# Substitutions in an antibody Fv against acylphosphatase

The target is acylphosphatase: MIKQIKIKVYGQVQMVMFRDSVRRQAKKLGLTGWVKNEPDDTVQIFAEGDEEGLKELVKWCYNGPVLARVDKIDVEWGEATGKFDKFKIE

The starting Fv, with heavy (H:) and light (L:) chains each numbered sequentially: VH: EVQLLESGGGLVQPGGSLRLSCAASGFTFAYTAMYWVRQAPGKGLEWVSSISTSGSYIYYADSVKGRFTISRDNSKNTLYLQMNSLRAEDTAVYYCARDFTDDDDDDDDYWGQGTLVTVSS VL: DIQMTQSPSSLSASVGDRVTITCRASQSVLDYLNWYQQKPGKAPKLLIYAASSLQSGVPSRFSGSGSGTDFTLTISSLQPEDFATYYCQQNVEYRLTFGQGTKLEIK

Here is the predicted structure of the unmutated complex.
Amino acid sequence: MIKQIKIKVYGQVQMVMFRDSVRRQAKKLGLTGWVKNEPDDTVQIFAEGDEEGLKELVKWCYNGPVLARVDKIDVEWGEATGKFDKFKIE
Amino acid sequence: EVQLLESGGGLVQPGGSLRLSCAASGFTFAYTAMYWVRQAPGKGLEWVSSISTSGSYIYYADSVKGRFTISRDNSKNTLYLQMNSLRAEDTAVYYCARDFTDDDDDDDDYWGQGTLVTVSS
Amino acid sequence: DIQMTQSPSSLSASVGDRVTITCRASQSVLDYLNWYQQKPGKAPKLLIYAASSLQSGVPSRFSGSGSGTDFTLTISSLQPEDFATYYCQQNVEYRLTFGQGTKLEIK
Repeated sequence: MIKQIKIKVYGQVQMVMFRDSVRRQAKKLGLTGWVKNEPDDTVQIFAEGDEEGLKELVKWCYNGPVLARVDKIDVEWGEATGKFDKFKIE
Repeated sequence: EVQLLESGGGLVQPGGSLRLSCAASGFTFAYTAMYWVRQAPGKGLEWVSSISTSGSYIYYADSVKGRFTISRDNSKNTLYLQMNSLRAEDTAVYYCARDFTDDDDDDDDYWGQGTLVTVSS
Repeated sequence: DIQMTQSPSSLSASVGDRVTITCRASQSVLDYLNWYQQKPGKAPKLLIYAASSLQSGVPSRFSGSGSGTDFTLTISSLQPEDFATYYCQQNVEYRLTFGQGTKLEIK
């Protein structure tokens, strides 16, 4: 089932290759969308794809890449828009 | 187009202070982590400092820790470097630089033109 | 710290030559490696990111390869405007650690 997810990642998560690692995970899982730094030091993820793949992305985000310290994540599920054909760092 | 314009360099005596500024335009500054990198005359590139988007996460090279302070004002699209207790070995061109993004097809570099700091008695 | 070692430190070559510059990291940086070109009196210019991706506006004679610890920048047919110093740089960690540079002189 194709779904949409928004993930907001809190902690020491900028300048630790978080965005690039998310893109690699998303490509591996067949997901489309984007990831960006936010002005409040968080990382925001917007992903669409198979529900099972999105759940695996959420699971991965609890730890992130080796140098990250993830304090918490906020997850919001929704309906896929179908607007994305790749996964970008913004 | 992306622009990064450093200013505030000059001649200063050892033990003195300078404040560098980097005026940014052409990209979403508040969404971008920023860096200072320096280059001593005739030498290679040396990372100085990094700052997160809000300024809450900050890192320094050991050579400047305790003497230099990086900061940013997102309302003014400006990055700063306060340099105190300057030494002769701090003499360099100082560049500000922005973090990577995937689809920047702008030919402009991630780096500014630099500003020269000379520490000499 | 991750140390970046470039080889050679300097290189003299003729127009039309194939030039190869190498960069070795003291530990794996995956493919988080950039190559910069710097001409005298100018800021560094990004050539290659993610080890092998060509930055927009960079001539196709430049190419990058490698992953992990060993990386190569290649200029397939050297042009007079390629006289510069070249730096590799890792960004797998907080700091932007650079190689010491390779000065390329056109003979």

All structures and binding effects here are computational predictions, and none comes from an experiment.

## 1. H:Ser52 to His

In CDR-H2, H:Ser52 hydrogen-bonds to the target's Asp41. What happens when histidine takes its place?

Result: The variant comes out far behind the starting design in the prediction. It cannot be placed reliably on the target, so its contacts are unknown. The ring may be too large for the space beside Asp41.

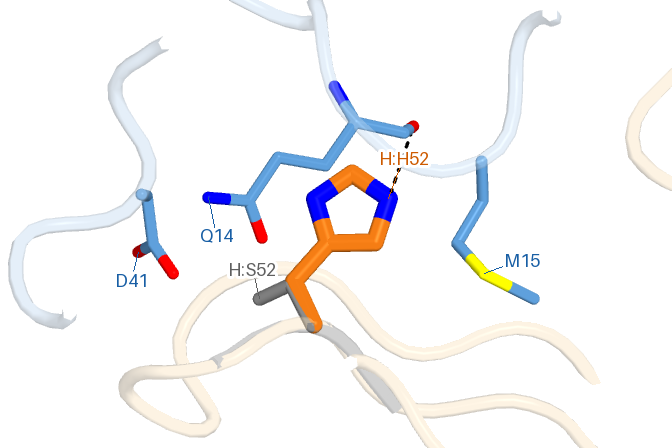
H:Ser52 to His near target Gln14, Met15 and Asp41, with the old side chain gray, the new one orange and target residues blue. Throughout, dashed lines are the polar contacts of just the one model drawn; a bond that most other predictions lack is treated as absent in the text.

## 2. H:Tyr57 to Thr

H:Tyr57, also in CDR-H2, rests against target Gln12 and Asp41. How does the shorter, branched threonine compare?

Result: It is predicted to weaken binding, so the starting design remains the current lead. Threonine touches target Met15 instead. L:Asn91 gains contact with target Met17, but H:Thr53 loses its backbone hydrogen bond to Asp41. Threonine probably lacks the reach to cover Gln12.

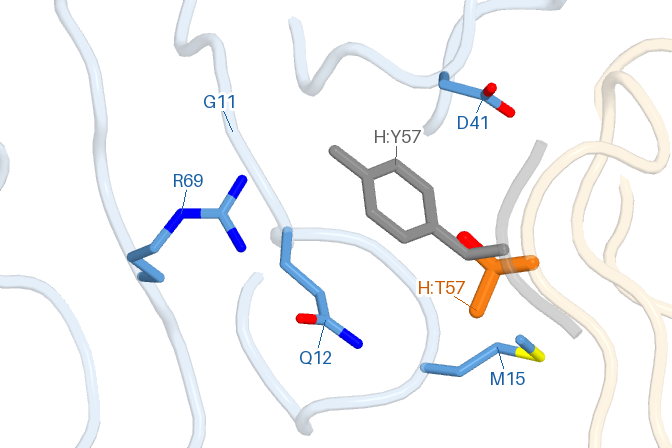
H:Tyr57 to Thr, with target Gln12, Met15 and Asp41.

## 3. H:Ser54 to Gly

H:Ser54 in CDR-H2 hydrogen-bonds through its backbone to target Pro39 and Asp41. It also touches Asp40 and offers its hydroxyl to Asp41. What follows from removing the side chain?

Result: Glycine is predicted to strengthen binding, and this variant becomes the current lead. The backbone bonds persist, and the backbones of H:Gly55 and H:Ser56 now bond to Asp41 too. Glycine's flexibility likely lets the loop curl around the carboxylate and point its amide groups at the negative charge.

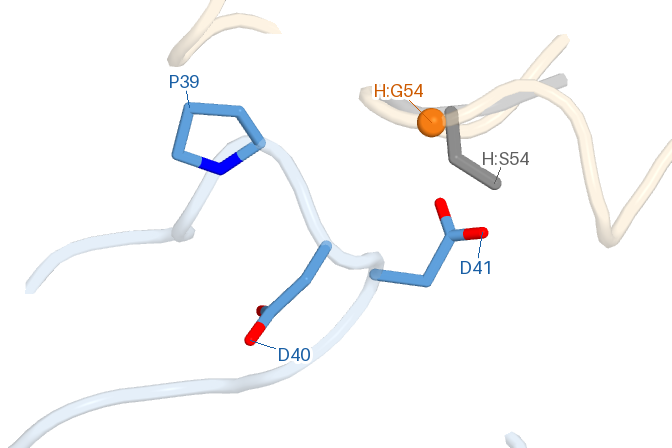
H:Ser54 to Gly beside target Pro39, Asp40 and Asp41.

## 4. L:Tyr32 to Phe

In the current lead, L:Tyr32 of CDR-L1 lies against target Met17 and hydrogen-bonds to Ser21. What does phenylalanine, which lacks the hydroxyl, do here?

Result: The substitution is predicted to be harmless, but brings no gain and is not kept. The ring contacts Met17 and target Arg24 without the Ser21 bond, which suggests that packing matters more than the hydroxyl.

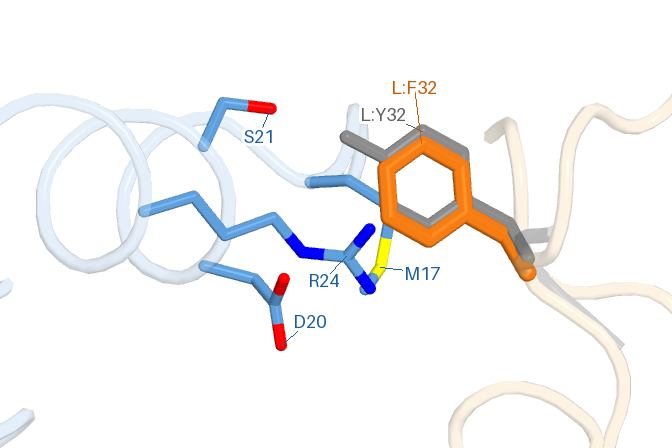
L:Tyr32 to Phe, with target Met17, Ser21 and Arg24.

## 5. H:Ser52 to Lys

H:Ser52 still hydrogen-bonds to target Asp41. How does a positively charged lysine fare opposite this acid?

Result: Lysine is predicted to be very harmful and is dropped. No dependable model of the complex emerges. As with histidine, a larger side chain probably crowds the loop around Asp41, whatever attraction its charge offers.

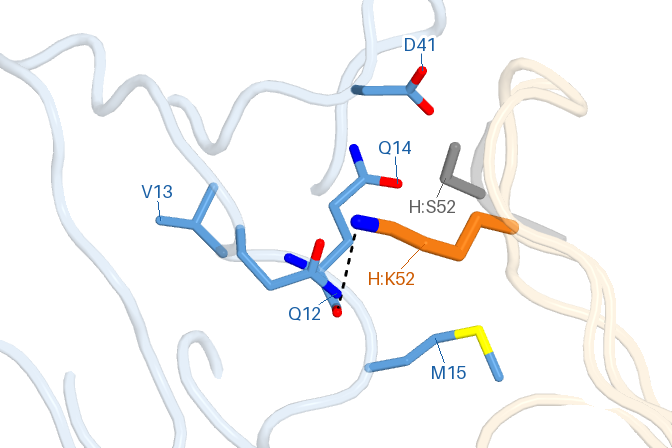
H:Ser52 to Lys near target Gln14, Met15 and Asp41.

## 6. L:Val92 to Ile

L:Val92 in CDR-L3 only grazes target Val16, Met17 and Leu67. What is the effect of isoleucine, one carbon larger?

Result: The variant comes out ahead in the prediction and becomes the current lead, retaining H:Gly54. Isoleucine settles against Leu67. The added carbon plausibly closes a gap between hydrophobic side chains and shields them from water.

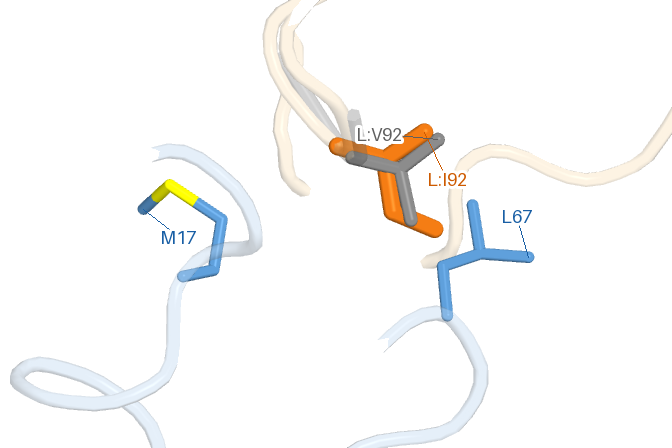
L:Val92 to Ile, with target Met17 and Leu67.

## 7. H:Tyr57 to Asn

H:Tyr57 now covers target Gly11, Gln12 and Asp41 and hydrogen-bonds to the Gly11 backbone. What happens with asparagine, a small polar amide?

Result: This variant falls behind in the prediction, and tyrosine stays. Asparagine makes only glancing contact with target Gly11, Gln12 and Met15. Like threonine, it seems too short to lie along this surface.

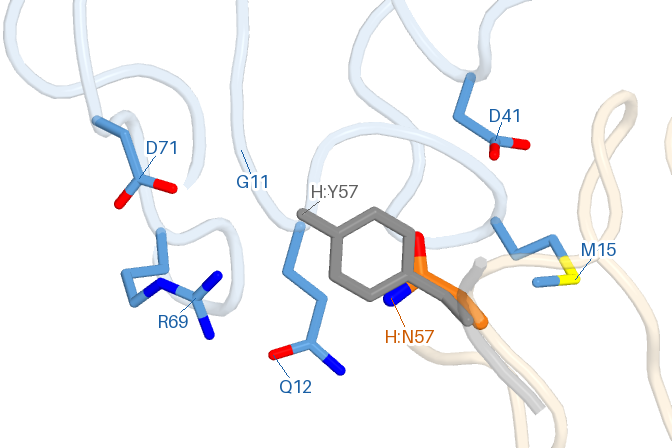
H:Tyr57 to Asn near target Gly11, Gln12 and Met15.

## 8. H:Gly54 to Asp

The backbone of H:Gly54 hydrogen-bonds to target Pro39 and Asp41. How does the loop respond to aspartate?

Result: The substitution is predicted to weaken binding greatly and is discarded. Aspartate contacts target Asp40 and Asp41 and keeps the backbone bond to Asp41, but the Pro39 bond disappears, as does the bond from H:Gly55 to Asp41. Gains elsewhere, including a salt bridge from H:Asp104 to target Lys86, do not compensate. Repulsion from nearby Asp41 probably adds to the cost of losing glycine's flexibility.

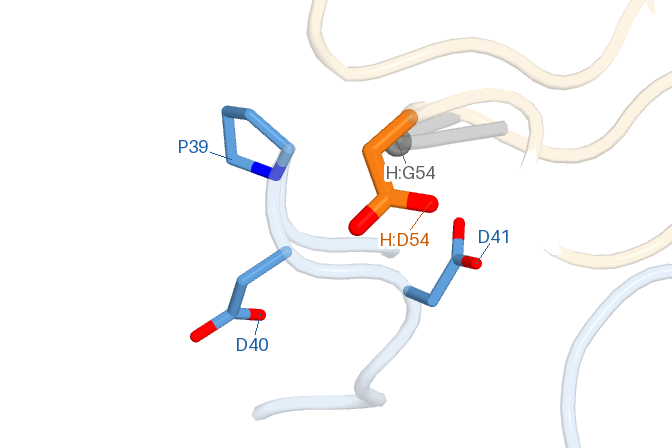
H:Gly54 to Asp beside target Pro39, Asp40 and Asp41.

## 9. H:Gly54 to Val

H:Gly54 holds target Pro39 and Asp41 through its backbone alone. What does an uncharged, branched valine do there?

Result: Valine comes out far behind in the prediction, so glycine remains. It touches target Asp40 and Asp41 and still bonds to the latter, but the Pro39 bond is lost, and H:Ala30 and H:Thr53 also lose contact with Pro39. Since valine is neutral, its restricted backbone geometry is a likely cause.

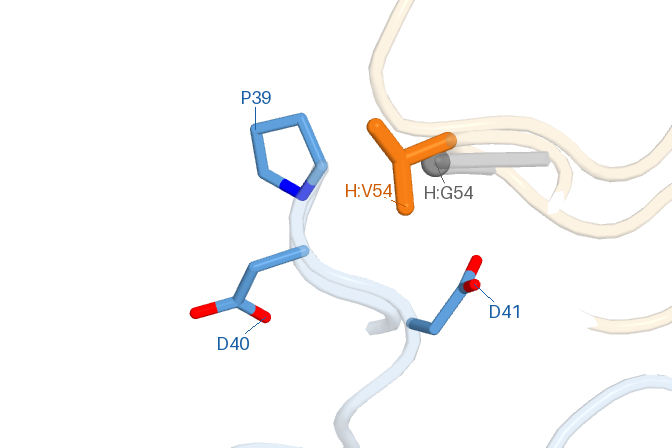
H:Gly54 to Val, with target Pro39, Asp40 and Asp41.

## 10. H:Asp99 to Glu

H:Asp99 in CDR-H3 forms a salt bridge with target Arg19. What changes when glutamate carries the same charge one carbon farther out?

Result: Glutamate is predicted to be helpful and joins H:Gly54 and L:Ile92 in the current lead. It keeps the salt bridge, rests against target Met15, and hydrogen-bonds to the Met15 backbone and to target Asn37. The backbone of H:Asp102 also gains a bond to target Arg23. The extra length apparently lets the carboxylate reach polar partners that aspartate cannot.

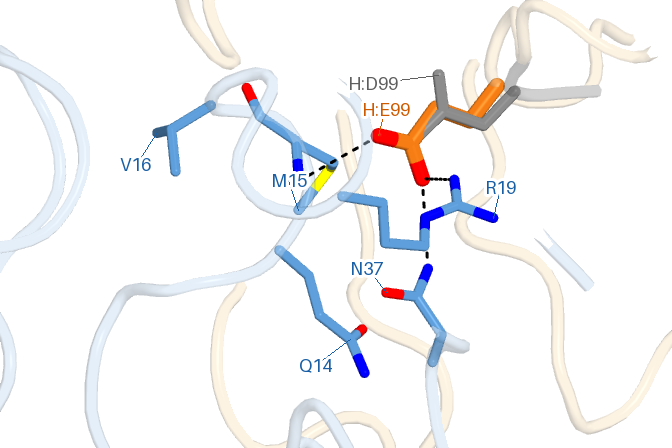
H:Asp99 to Glu among target Met15, Arg19 and Asn37.

## 11. H:Ser56 to Gly

H:Ser56 in CDR-H2 sits against target Asp41, bonding to it through both backbone and hydroxyl. How does glycine compare?

Result: The two come out about level in the prediction, and serine is retained. Glycine keeps only the backbone bond, while H:Thr53 loses its own backbone bond to Asp41. The serine side chain appears to contribute little overall.

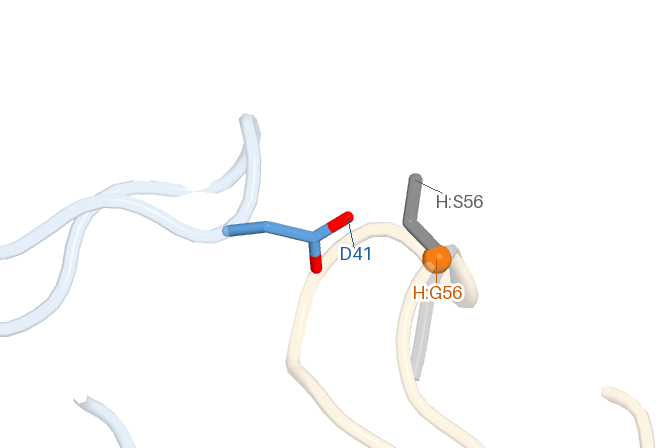
H:Ser56 to Gly beside target Asp41.

## 12. H:Gly54 to Trp

H:Gly54 continues to make backbone hydrogen bonds to target Pro39 and Asp41. What is the effect of tryptophan's broad ring?

Result: Tryptophan is predicted to be harmful and is not adopted. It lies against target Asp40 and Asp41 and preserves the Asp41 bond, but Pro39 loses both its bond to this position and its contact with H:Ala30. The penalty is milder than valine's, so backbone shape probably matters more than size alone.

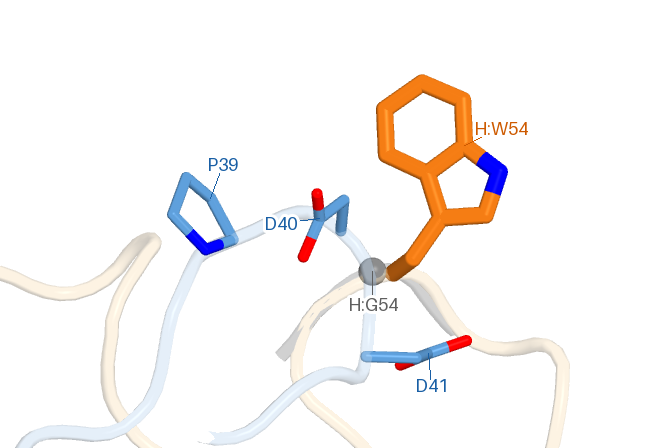
H:Gly54 to Trp near target Pro39, Asp40 and Asp41.

## 13. L:Tyr32 to Phe

With L:Ile92 and H:Glu99 in place, L:Tyr32 contacts target Met17, Asp20 and Arg24 and hydrogen-bonds to Asp20 and Ser21. How does phenylalanine fare in this setting?

Result: Predicted binding is again essentially unchanged, and the current lead stands. Phenylalanine stays against Met17 and Arg24 but gives up the hydrogen bonds. These may be worth little more than the bonds the same groups would make with water.

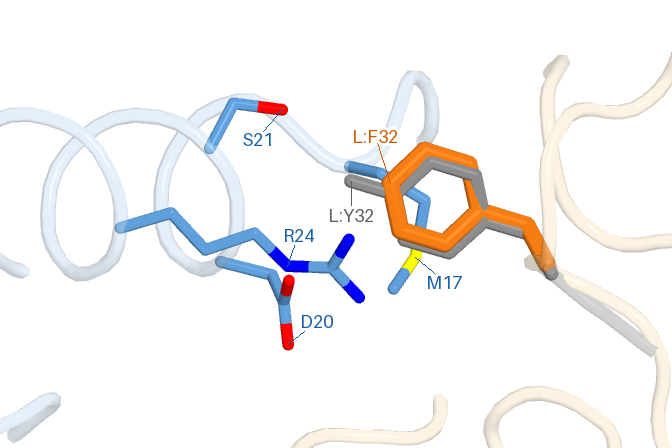
L:Tyr32 to Phe, with target Met17, Asp20, Ser21 and Arg24.

## 14. H:Ala30 to Gly

H:Ala30 in CDR-H1 touches target Pro39. What happens when its methyl group is removed?

Result: The change is predicted to be harmless, though it is not carried forward. Glycine just brushes target Glu38 and Pro39, so the methyl contact seems to be a minor one.

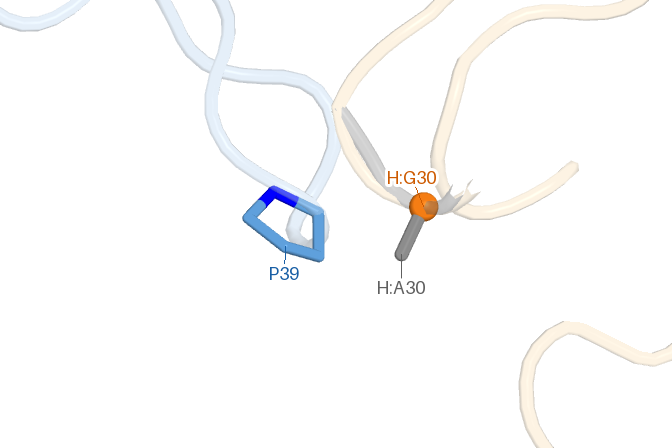
H:Ala30 to Gly beside target Pro39.

## 15. H:Tyr57 to Gln

H:Tyr57 spans target Gly11, Gln12 and Asp41, with a hydrogen bond to the Gly11 backbone. How does glutamine compare?

Result: It draws roughly even in the prediction, leaving the current lead in place. Glutamine rests on Gln12 and bonds to the backbone of target Gln14. Tyrosine and glutamine both pack against Gln12, whereas threonine and asparagine do not, suggesting that reach counts for more than aromaticity.

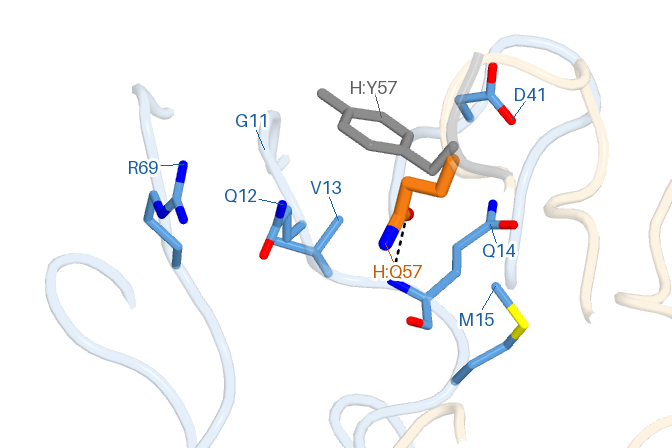
H:Tyr57 to Gln near target Gly11, Gln12 and Gln14.

## 16. H:Ile51 to Met

H:Ile51 in CDR-H2 has only marginal contact with target Met15. What does the more flexible methionine do?

Result: The prediction shows no real difference, and isoleucine stays. Methionine scarcely meets Met15 either, so this position probably has little direct part in the interface.

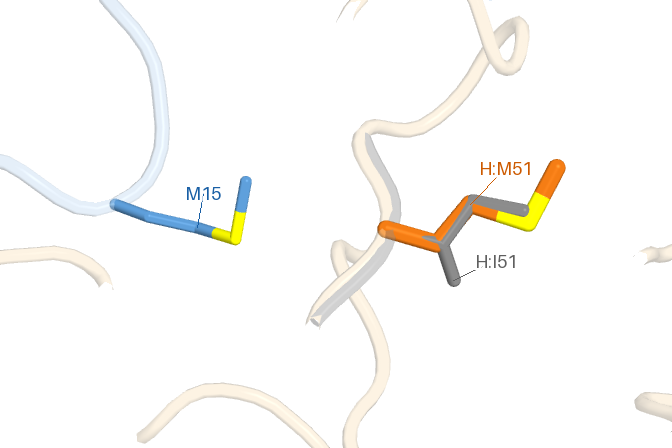
H:Ile51 to Met, with target Met15.

## 17. H:Ser56 to Arg

H:Ser56 contacts target Asp41 and hydrogen-bonds to it through backbone and side chain. What follows from placing a positive arginine here?

Result: Arginine is predicted neither to strengthen nor to weaken binding appreciably, and is not kept. It maintains the backbone bond and the contact with Asp41 but forms no salt bridge. Together with the glycine variant, this suggests that the position works mainly through its backbone.

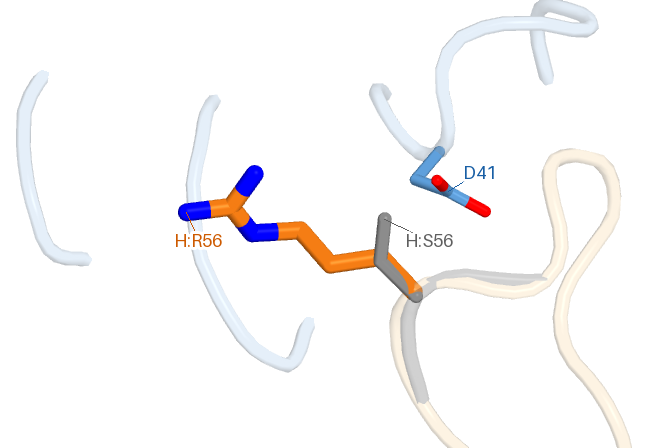
H:Ser56 to Arg beside target Asp41.

## 18. H:Ala33 to Ile

H:Ala33 in CDR-H1 lies against target Met15. How does a larger hydrophobic side chain fare there?

Result: Isoleucine comes out behind in the prediction, so alanine is retained. It still touches Met15, but H:Tyr35 and H:Ser50 no longer do, and H:Thr53 loses contact with target Pro39. New contacts, including hydrogen bonds from H:Tyr59 to the Met15 backbone and from L:Tyr94 to target Arg19, do not make up the difference. The bulk probably displaces Met15 from an already snug pocket.

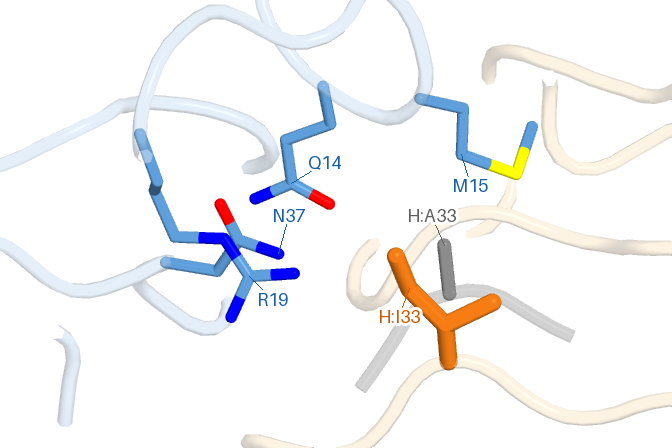
H:Ala33 to Ile near target Gln14, Met15, Arg19 and Asn37.

## What this target wants from a binder

The best design combines H:Ser54 to Gly, L:Val92 to Ile and H:Asp99 to Glu. It comes out far ahead of the starting design in the prediction, and its interface is modelled with confidence.

Its sequence is: VH: EVQLLESGGGLVQPGGSLRLSCAASGFTFAYTAMYWVRQAPGKGLEWVSSISTGGSYIYYADSVKGRFTISRDNSKNTLYLQMNSLRAEDTAVYYCAREFTDDDDDDDDYWGQGTLVTVSS VL: DIQMTQSPSSLSASVGDRVTITCRASQSVLDYLNWYQQKPGKAPKLLIYAASSLQSGVPSRFSGSGSGTDFTLTISSLQPEDFATYYCQQNIEYRLTFGQGTKLEIK

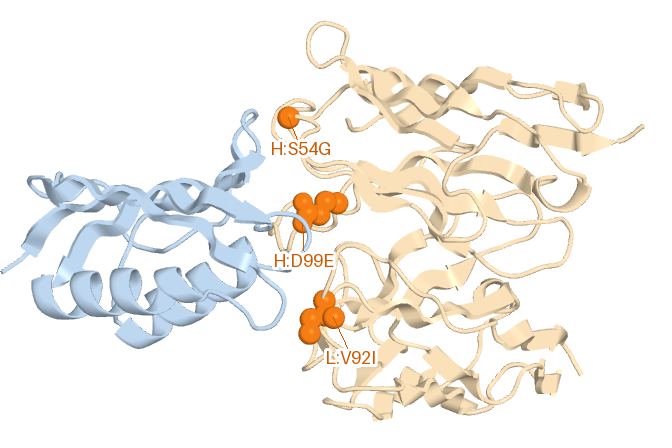
The whole final complex, with the target pale blue, the binder pale orange and side chains that differ from the start as orange spheres.

The predictions favor a compact CDR-H2 loop that surrounds target Asp41 with hydrogen bonds from H:Ser52 through H:Ser56, largely by way of the backbone. This calls for a small serine at H:52 and glycine at H:54, while H:56 tolerates either glycine or arginine. Next door, H:57 does best with a side chain long enough to lie on target Gln12, such as tyrosine or glutamine.

Around target Met15, they favor a small H:Ala33 in a pocket shared with H:Tyr35, H:Ser50, H:Tyr59 and L:Tyr94. Glutamate at H:99 pairs with target Arg19 while also reaching Met15 and Asn37. On the light chain, isoleucine at L:92 suits target Leu67, and an aromatic ring at L:32, with or without a hydroxyl, suits target Met17 and Arg24.

The predictions argue against large residues at H:52, added bulk at H:33, short side chains at H:57 and replacing glycine at H:54, especially with aspartate or valine. Positive charge near target Asp41 brings no predicted benefit at either H:52 or H:56.